# Mutating a minibinder against a Thermus rubrerythrin domain

The target is a rubrerythrin diiron-binding domain-containing protein from Thermus, possibly just one domain of it: MDPVKVLQRAYQDELLDALRAEGAAQGVPYPHVRALLLEVARRERAHAEALAEALRRRGASLPPAPKPEEGGWETLLRLLSEEGLDRAYYLESTFPDPELEALFTRLGQEERLNQEAVRKAVMLIGGGL

The starting binder has 88 residues: GPSEEDKQYMNKEGYKFLKQLYKRLKKYYKKVVKKEKDEADKLSKREKKRLKRKRKRIAEFIKLVGKKMKIDKDYLKSQGFNDEELFA

The predicted pose of the binder on its target:
Amino acid sequence: MDPVKVLQRAYQDELLDALRAEGAAQGVPYPHVRALLLEVARRERAHAEALAEALRRRGASLPPAPKPEEGGWETLLRLLSEEGLDRAYYLESTFPDPELEALFTRLGQEERLNQEAVRKAVMLIGGGL
Amino acid sequence: GPSEEDKQYMNKEGYKFLKQLYKRLKKYYKKVVKKEKDEADKLSKREKKRLKRKRKRIAEFIKLVGKKMKIDKDYLKSQGFNDEELFA
């Protein structure tokens, strides 16, 4: 597998998820849900920056950034129901380069924090207000 | 803070969101199952493992959303909403 193409896809996915989480946070009326979504966005942006640095070290270009998404329930629906939050390939990816291996291991571990935040957010939406 | 009417509106909108999410997650789950079946002979060992983990994660999330939907449905009924208001 071409590691540059994997890195470029991962960069776009992380940035798209960050933009979706930020957009959804602006539109939801629950402060605790908003806070959890912003935590997700901060992690996704940090991941995108780490991937961008790995691409720069390889002399590769950054792919185009996704367009920002304006928020609301539909953006949250896209974030939660599409492949963007599925980071299974971080846990399964291997590379000959130990630096990339360590990077993807760390990103995979941090995916679990995002999954926990998303689960908490779902439990805070709706009933019991 | 918000009025009681505003709270009930927000609770109804949250429930409608959970219904939409549940439906989309089930669609996504079926898409992953179909890929596992249709491409079984063409997928690498790593790709098969990735799809299996993805499918299991989606299934766990579907269960969580379904549990929340039942809690919220019971709550909304206790507040006087009927099935037509909840399942429209």

The site includes a target loop at P29 and Y30, a nonpolar helical patch from W73 to L80, an acid-rich stretch from E82 to E92, and the helix around V122, which ends in a glycine-rich tail. Binder helices 1 and 2 lie against these surfaces.

All structures and effects on binding are a model's predictions, not measurements. Each design mutates the incumbent, the best binder so far, which stays in place until beaten.

## Helix 1 and the surface around target L77

Design 1. Does Q20->I/R24->L reduce the binder's hold on the target?

Result: Yes, the predicted hold is reduced. Both new helix 1 side chains still touch target L77, but leucine cannot replace R24's salt bridge to target E74 and also loses target S81. Binder K54 gives up its bridge to target D86. These losses may outweigh the added nonpolar surface.

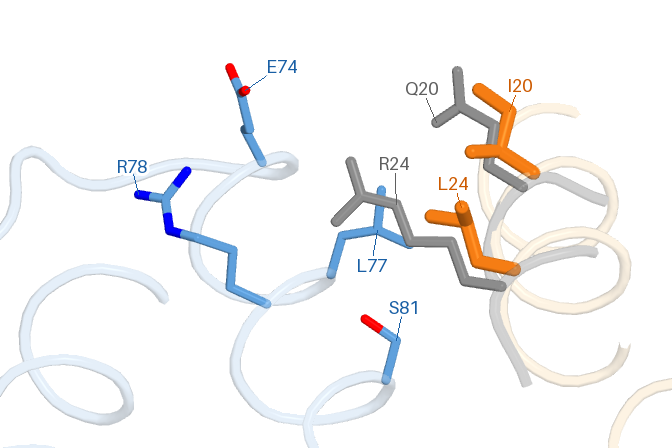
Q20->I/R24->L near target E74, L77 and S81, with old side chains gray, new ones orange and target residues blue. Each close-up shows one of several predicted models, with close polar atoms joined by dashes; the description keeps to bonds found in a majority of the models.

Design 2. Does L21->N/Y28->F/R50->I hurt or help binding?

Result: It hurts predicted binding badly, and no reliable pose emerges. In the incumbent, L21 rests on target L77 and L80, Y28 on target E82 and E83, and R50 on target A88. Polar asparagine against leucines is a plausible culprit, but the mutations cannot be separated.

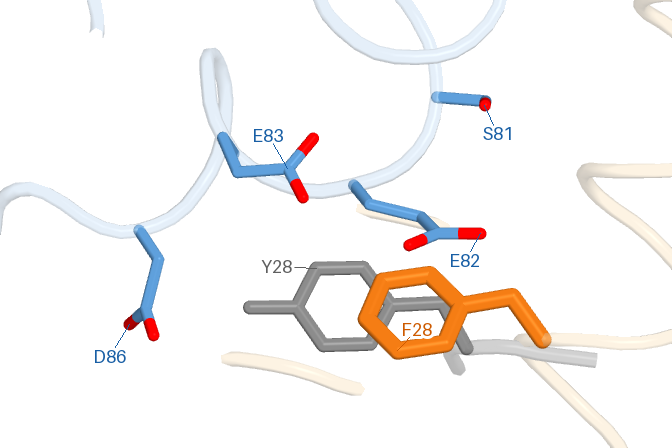
Y28->F near target S81, E82 and E83.

Design 3. With N11->T/Y28->I/Y75->H, how would the binder fare against the incumbent?

Result: Likely worse. T11 and H75 lose the contacts their predecessors make with the target's tail, and I28 trades target E82 and E83 for L77 and S81. The pose shifts, pulling binder F17 off target L77.

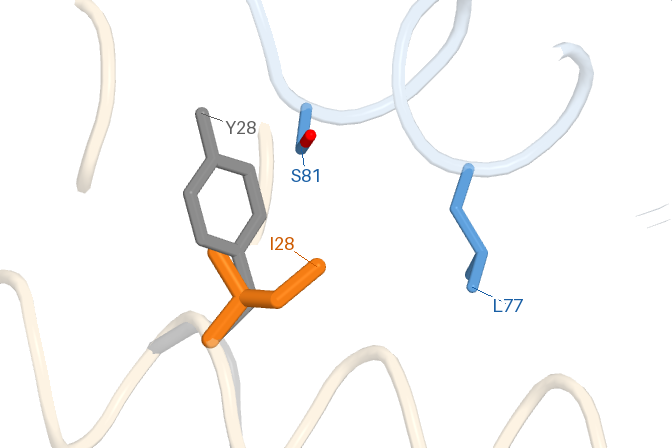
Y28->I near target L77 and S81, with the old binder laid onto the new pose.

## Helix 2 and the target's C-terminal end

Design 4. Does F61->I/D72->S loosen the binder's grip?

Result: No, the predicted grip is about the same, so the incumbent stays. In a shifted pose, I61 keeps target V122 and exchanges V118 for L80, remaining among nonpolar neighbors. S72 drops the hydrogen bond to target G127's backbone, though binder K68 now touches that glycine and may compensate.

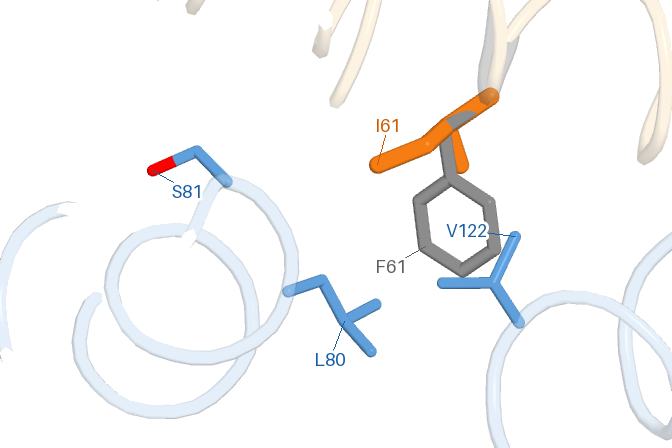
F61->I near target L80 and V122, with the old binder laid onto the new pose.

Design 5. Is Q20->Y/K68->Q a help or a hindrance?

Result: A severe hindrance to predicted binding, with no dependable pose. The incumbent's Q20 touches target L77, while its K68 lies along target M123 and hydrogen-bonds to the backbone of I125. Glutamine may lack lysine's reach, or tyrosine may crowd position 20.

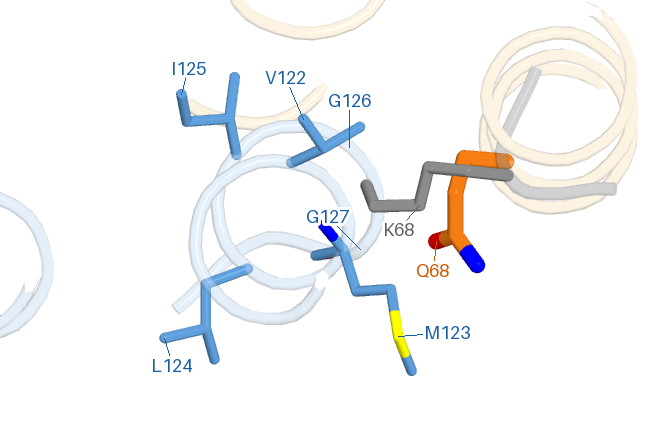
K68->Q near target M123 and I125.

Design 6. How would L18->Y/L64->V compare with the incumbent?

Result: Likely worse, and in a different pose. L18 only grazes the target, whereas Y18 meets target Y30 and I125 and hydrogen-bonds to the latter's backbone. But V64 touches only target G126, abandoning L64's seat on target R119, V122 and M123. Valine may be too short for that seat.

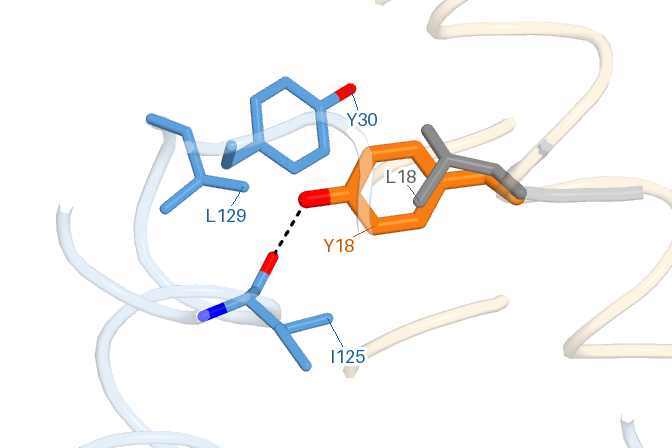
L18->Y near target Y30 and I125, with the old binder laid onto the new pose.

## The acidic stretch from target E82 to E92

Design 7. Does Y28->K/K54->N weaken the hold?

Result: Yes, the predicted hold is much weaker. K28 gains a salt bridge to target E83, but neutral N54 forfeits lysine's bridges to target E83 and D86. The pose shifts, and binder F17 leaves target L77 and L80. The new charge pair apparently cannot make up for this.

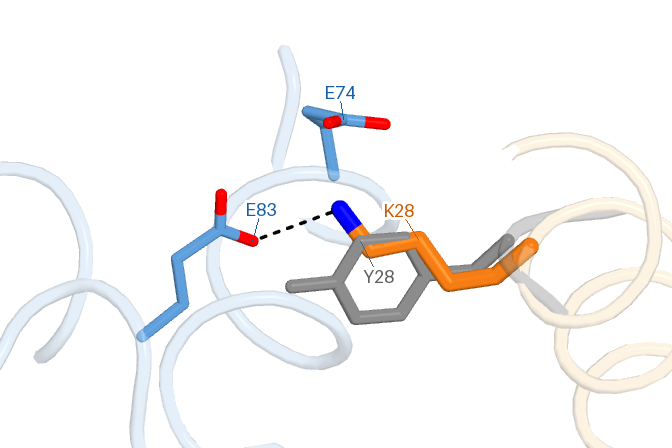
Y28->K near target E74 and E83, with the old binder laid onto the new pose.

Design 8. Does R53->E/V65->P/D72->E help or hurt?

Result: Neither; predicted binding is about level, and the incumbent stays. Reversing R53's charge removes its bridge to target E92, P65 loses a faint touch on target V122, and E72 leaves target G127. As the pose shifts, binder Y9 and G14 engage target Y30, perhaps offsetting these losses.

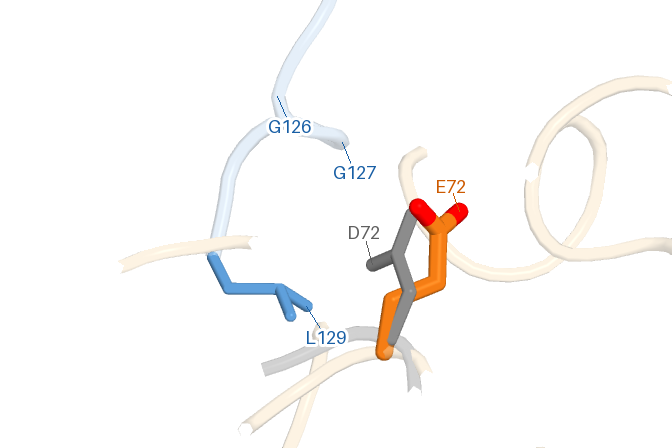
D72->E near target G126, G127 and L129, with the old binder laid onto the new pose.

Design 9. Where would Y28->W/L64->W stand relative to the incumbent?

Result: Likely below it. W28 loses target E82 but reaches R78 and S81, while W64 keeps target V122 and M123 but loses R119. The bulky rings may force the accompanying shift, which breaks binder K54's bridge to target D86.

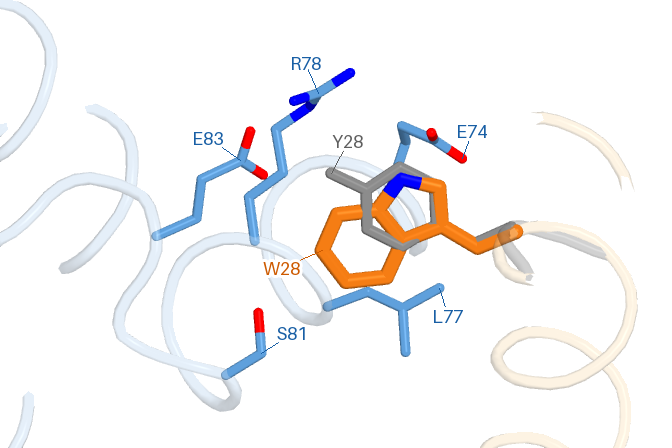
Y28->W near target R78, S81 and E83, with the old binder laid onto the new pose.

Design 10. Does N11->A/R46->Y reduce the hold?

Result: No, the predicted hold becomes firmer, and this is the new incumbent. The contacts offer little explanation. A11 only brushes the target's tail, and Y46 gives up hydrogen bonds to target E92 and T94 for a light touch on Y89. Binder F61 gains target L80, but it also does so in losing designs.

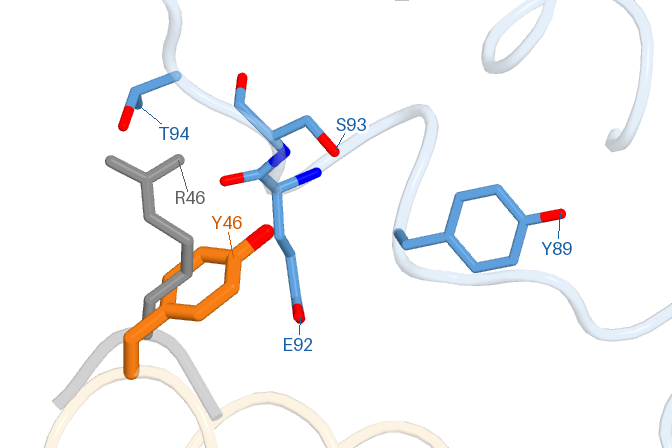
R46->Y near target Y89, E92 and T94.

Design 11. Does R57->E/V65->A hurt or help binding?

Result: It hurts predicted binding. On helix 2, R57 pairs with target D86, whereas E57 pairs with target R87. A salt bridge survives, but an acid may be less welcome on this mostly acidic surface. A65 also loses valine's slight contact with target V122.

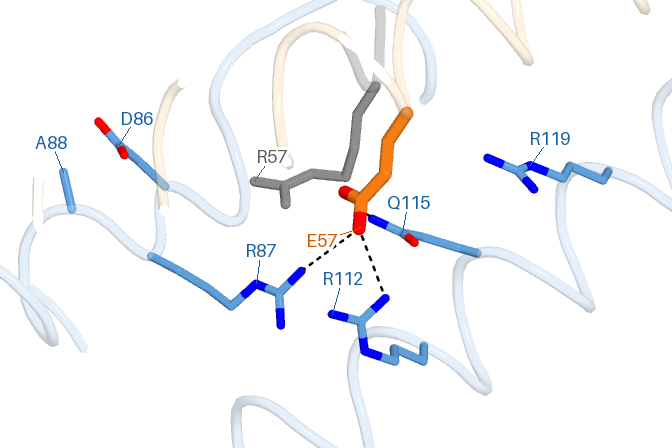
R57->E near target D86 and R87.

## The Y30 loop and the W73 patch

Design 12. How would a binder carrying E13->H/F17->Y fare?

Result: Likely better, and it becomes the incumbent. E13 scarcely reaches target Y30, but H13 lies against it and forms hydrogen bonds, including through the backbone. Y17 keeps target W73, L76 and I125 while exchanging L77 and L80 for P29 and Y30. Together the rings plausibly tie the loop to the nonpolar patch, although binder M10 loses its backbone bond to target Y30.

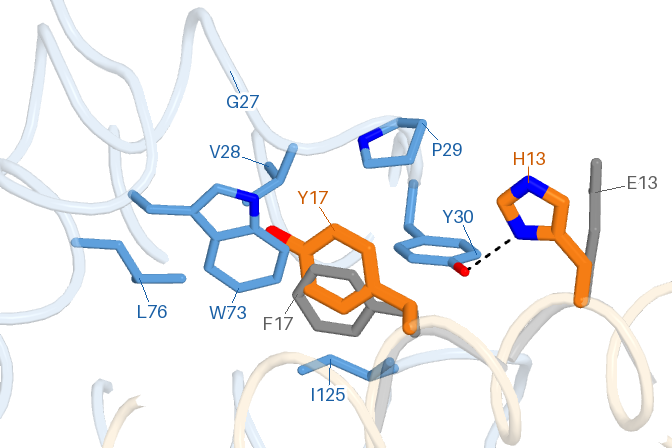
E13->H/F17->Y near target P29, Y30 and W73, with the old binder laid onto the new pose.

Design 13. Does L18->I/L21->I/K68->M loosen the grip?

Result: Yes, the predicted grip is far looser. I18 slips from target I125 to G126, and I21 loses target L80 while gaining L76 and I125. M68 still touches target M123 but lacks the amino group that bonds to the backbones of target I125 and G127. Both altered packing and lost hydrogen bonds may contribute.

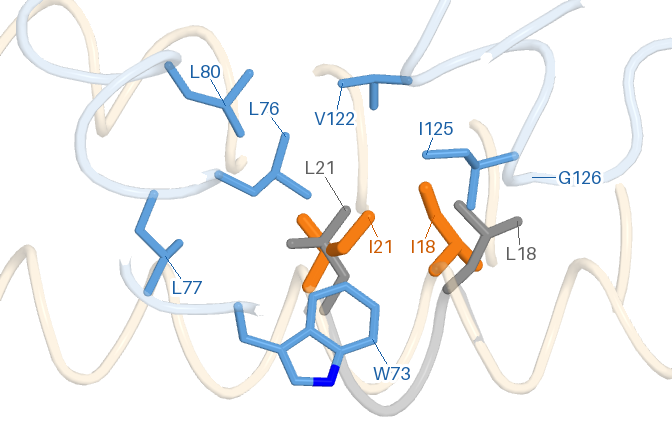
L18->I/L21->I near target W73, L80 and I125.

Design 14. Is L25->Q/Y75->F good or bad for binding?

Result: Very bad, by prediction. L25 covers target L77, and polar glutamine lets go of it. F75 loses only a glancing contact with target L129, so position 25 is the likelier cause. Binder Y17 also comes away from target Y30 and I125.

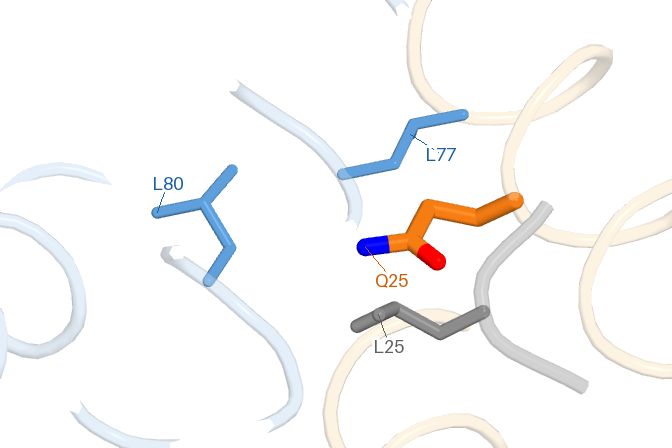
L25->Q near target L77 and L80.

## The target's tail and the two binder helices

Design 15. How would G14->K/K68->N measure up to the incumbent?

Result: Likely far worse. G14 sits close to target Y30, I125 and G126, and its replacement hydrogen-bonds to target G127's backbone. Short N68 touches only target G126, losing M123 and lysine's backbone bonds. Lysine at position 14 seems no substitute and may itself crowd the interface.

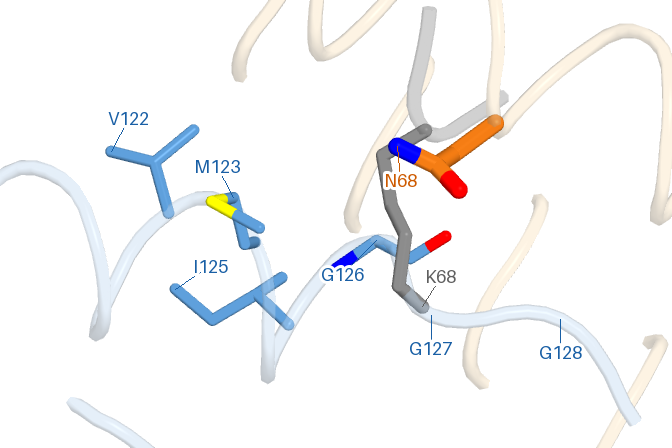
K68->N near target M123, I125 and G127.

Design 16. Does L18->K/R57->A weaken the hold?

Result: Yes, the predicted hold drops sharply. K18 keeps target I125 and adds a bond to its backbone. R57, which in this incumbent bonds to target E83's backbone, retains only target S81 as alanine. Binder L21 also loses target L80, and binder L64 loses target R119, suggesting disruption of both helices' packing.

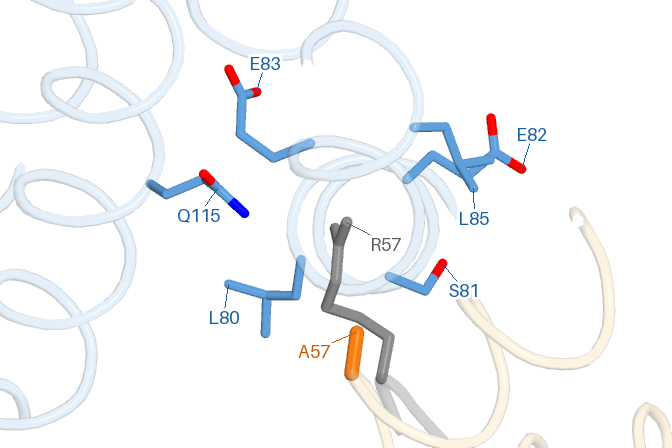
R57->A near target S81 and E83.

Design 17. Does L21->A/R50->I/L64->V help or hurt?

Result: It greatly hurts predicted binding, leaving no trustworthy pose. Smaller side chains replace L21, against target W73 and L80, and L64, against target R119, V122 and M123. Isoleucine cannot make the bridges that R50 now forms with target E82 and D86. Any of these could be responsible.

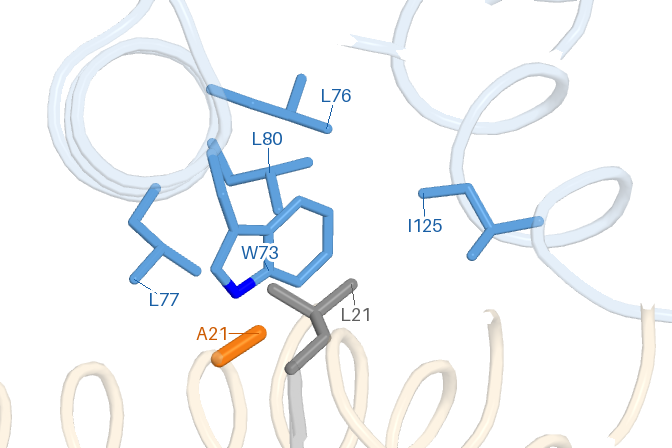
L21->A near target W73 and L80.

Design 18. Would K49->Y/L64->I/Y75->L fare better or worse than the incumbent?

Result: Likely worse. Position 49 stays clear of the target, and position 75 still just grazes target L129. I64 keeps target M123 but loses R119 and V122, hinting that leucine's shape matters as well as its size. Binder Y17 also loses target Y30.

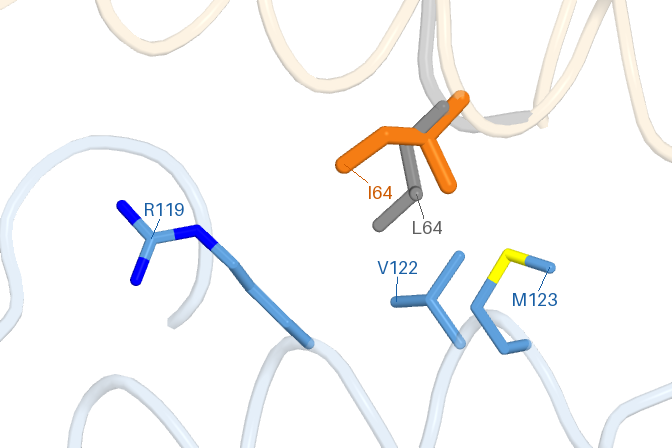
L64->I near target R119, V122 and M123.

Design 19. Does M10->E/D72->L/F87->Y reduce the hold?

Result: No, the predicted hold is firmer, making this the incumbent. E10 leaves target Y30 for G126 and G127. L72 settles on target G126 and L129, where aspartate makes little contact, while Y87 on helix 3 stays away from the target. Binder K68 moves a backbone bond from target I125 to M123. Closer packing on the tail may explain the gain.

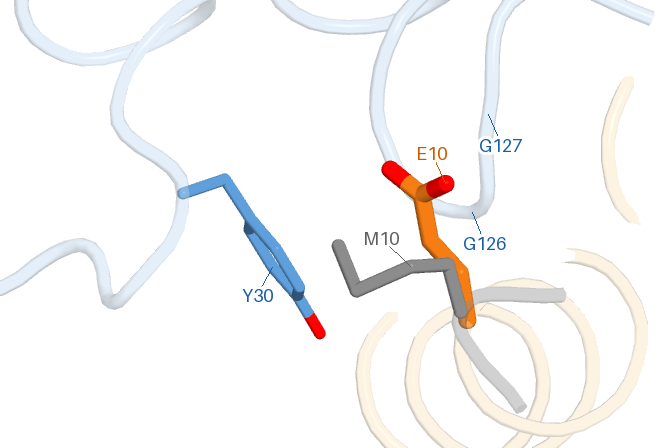
M10->E near target Y30, G126 and G127.

## The complete interface

The best design overall carries N11->A/R46->Y, E13->H/F17->Y and M10->E/D72->L/F87->Y. It is predicted to bind far better than the start, with a confidently modelled interface.

Its sequence is: GPSEEDKQYEAKHGYKYLKQLYKRLKKYYKKVVKKEKDEADKLSKYEKKRLKRKRKRIAEFIKLVGKKMKILKDYLKSQGFNDEELYA

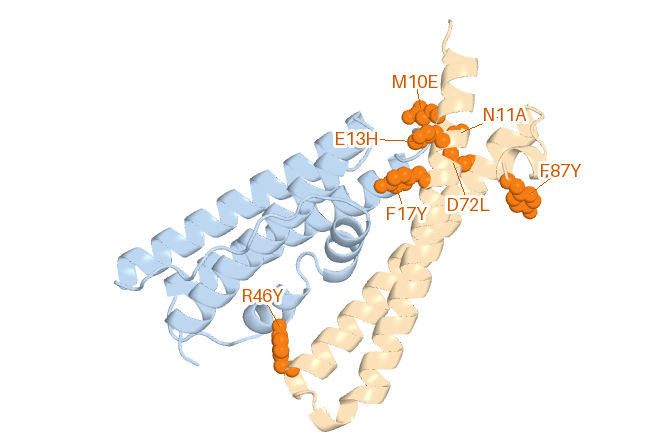
The whole final complex, with the target pale blue, the binder pale orange and side chains that differ from the start as orange spheres.

Because mutations come in groups, preferences at single positions are inferences. On binder helix 1, the predictions favor H13 and Y17, rings that can hydrogen-bond, beside target Y30. They also favor leucines at 18, 21 and 25 against target I125, W73, L80 and L77. Every design replacing Y28, which ends up on target L77 and S81, fares worse.

On helix 2, they favor long, basic side chains at binder positions 50, 54 and 57 along the acidic stretch, with Y46 now bonding to target D86. Around target V122, they favor a nonpolar residue at 61 and leucine at 64. At the tail, they favor K68 reaching backbone carbonyls, with E10 and L72 packed nearby.

The predictions argue against shrinking the interface leucines, making them polar or swapping them for beta-branched residues, and against removing lysine from position 68. A new salt bridge or hydrogen bond is no guarantee of improvement when the surrounding packing is lost.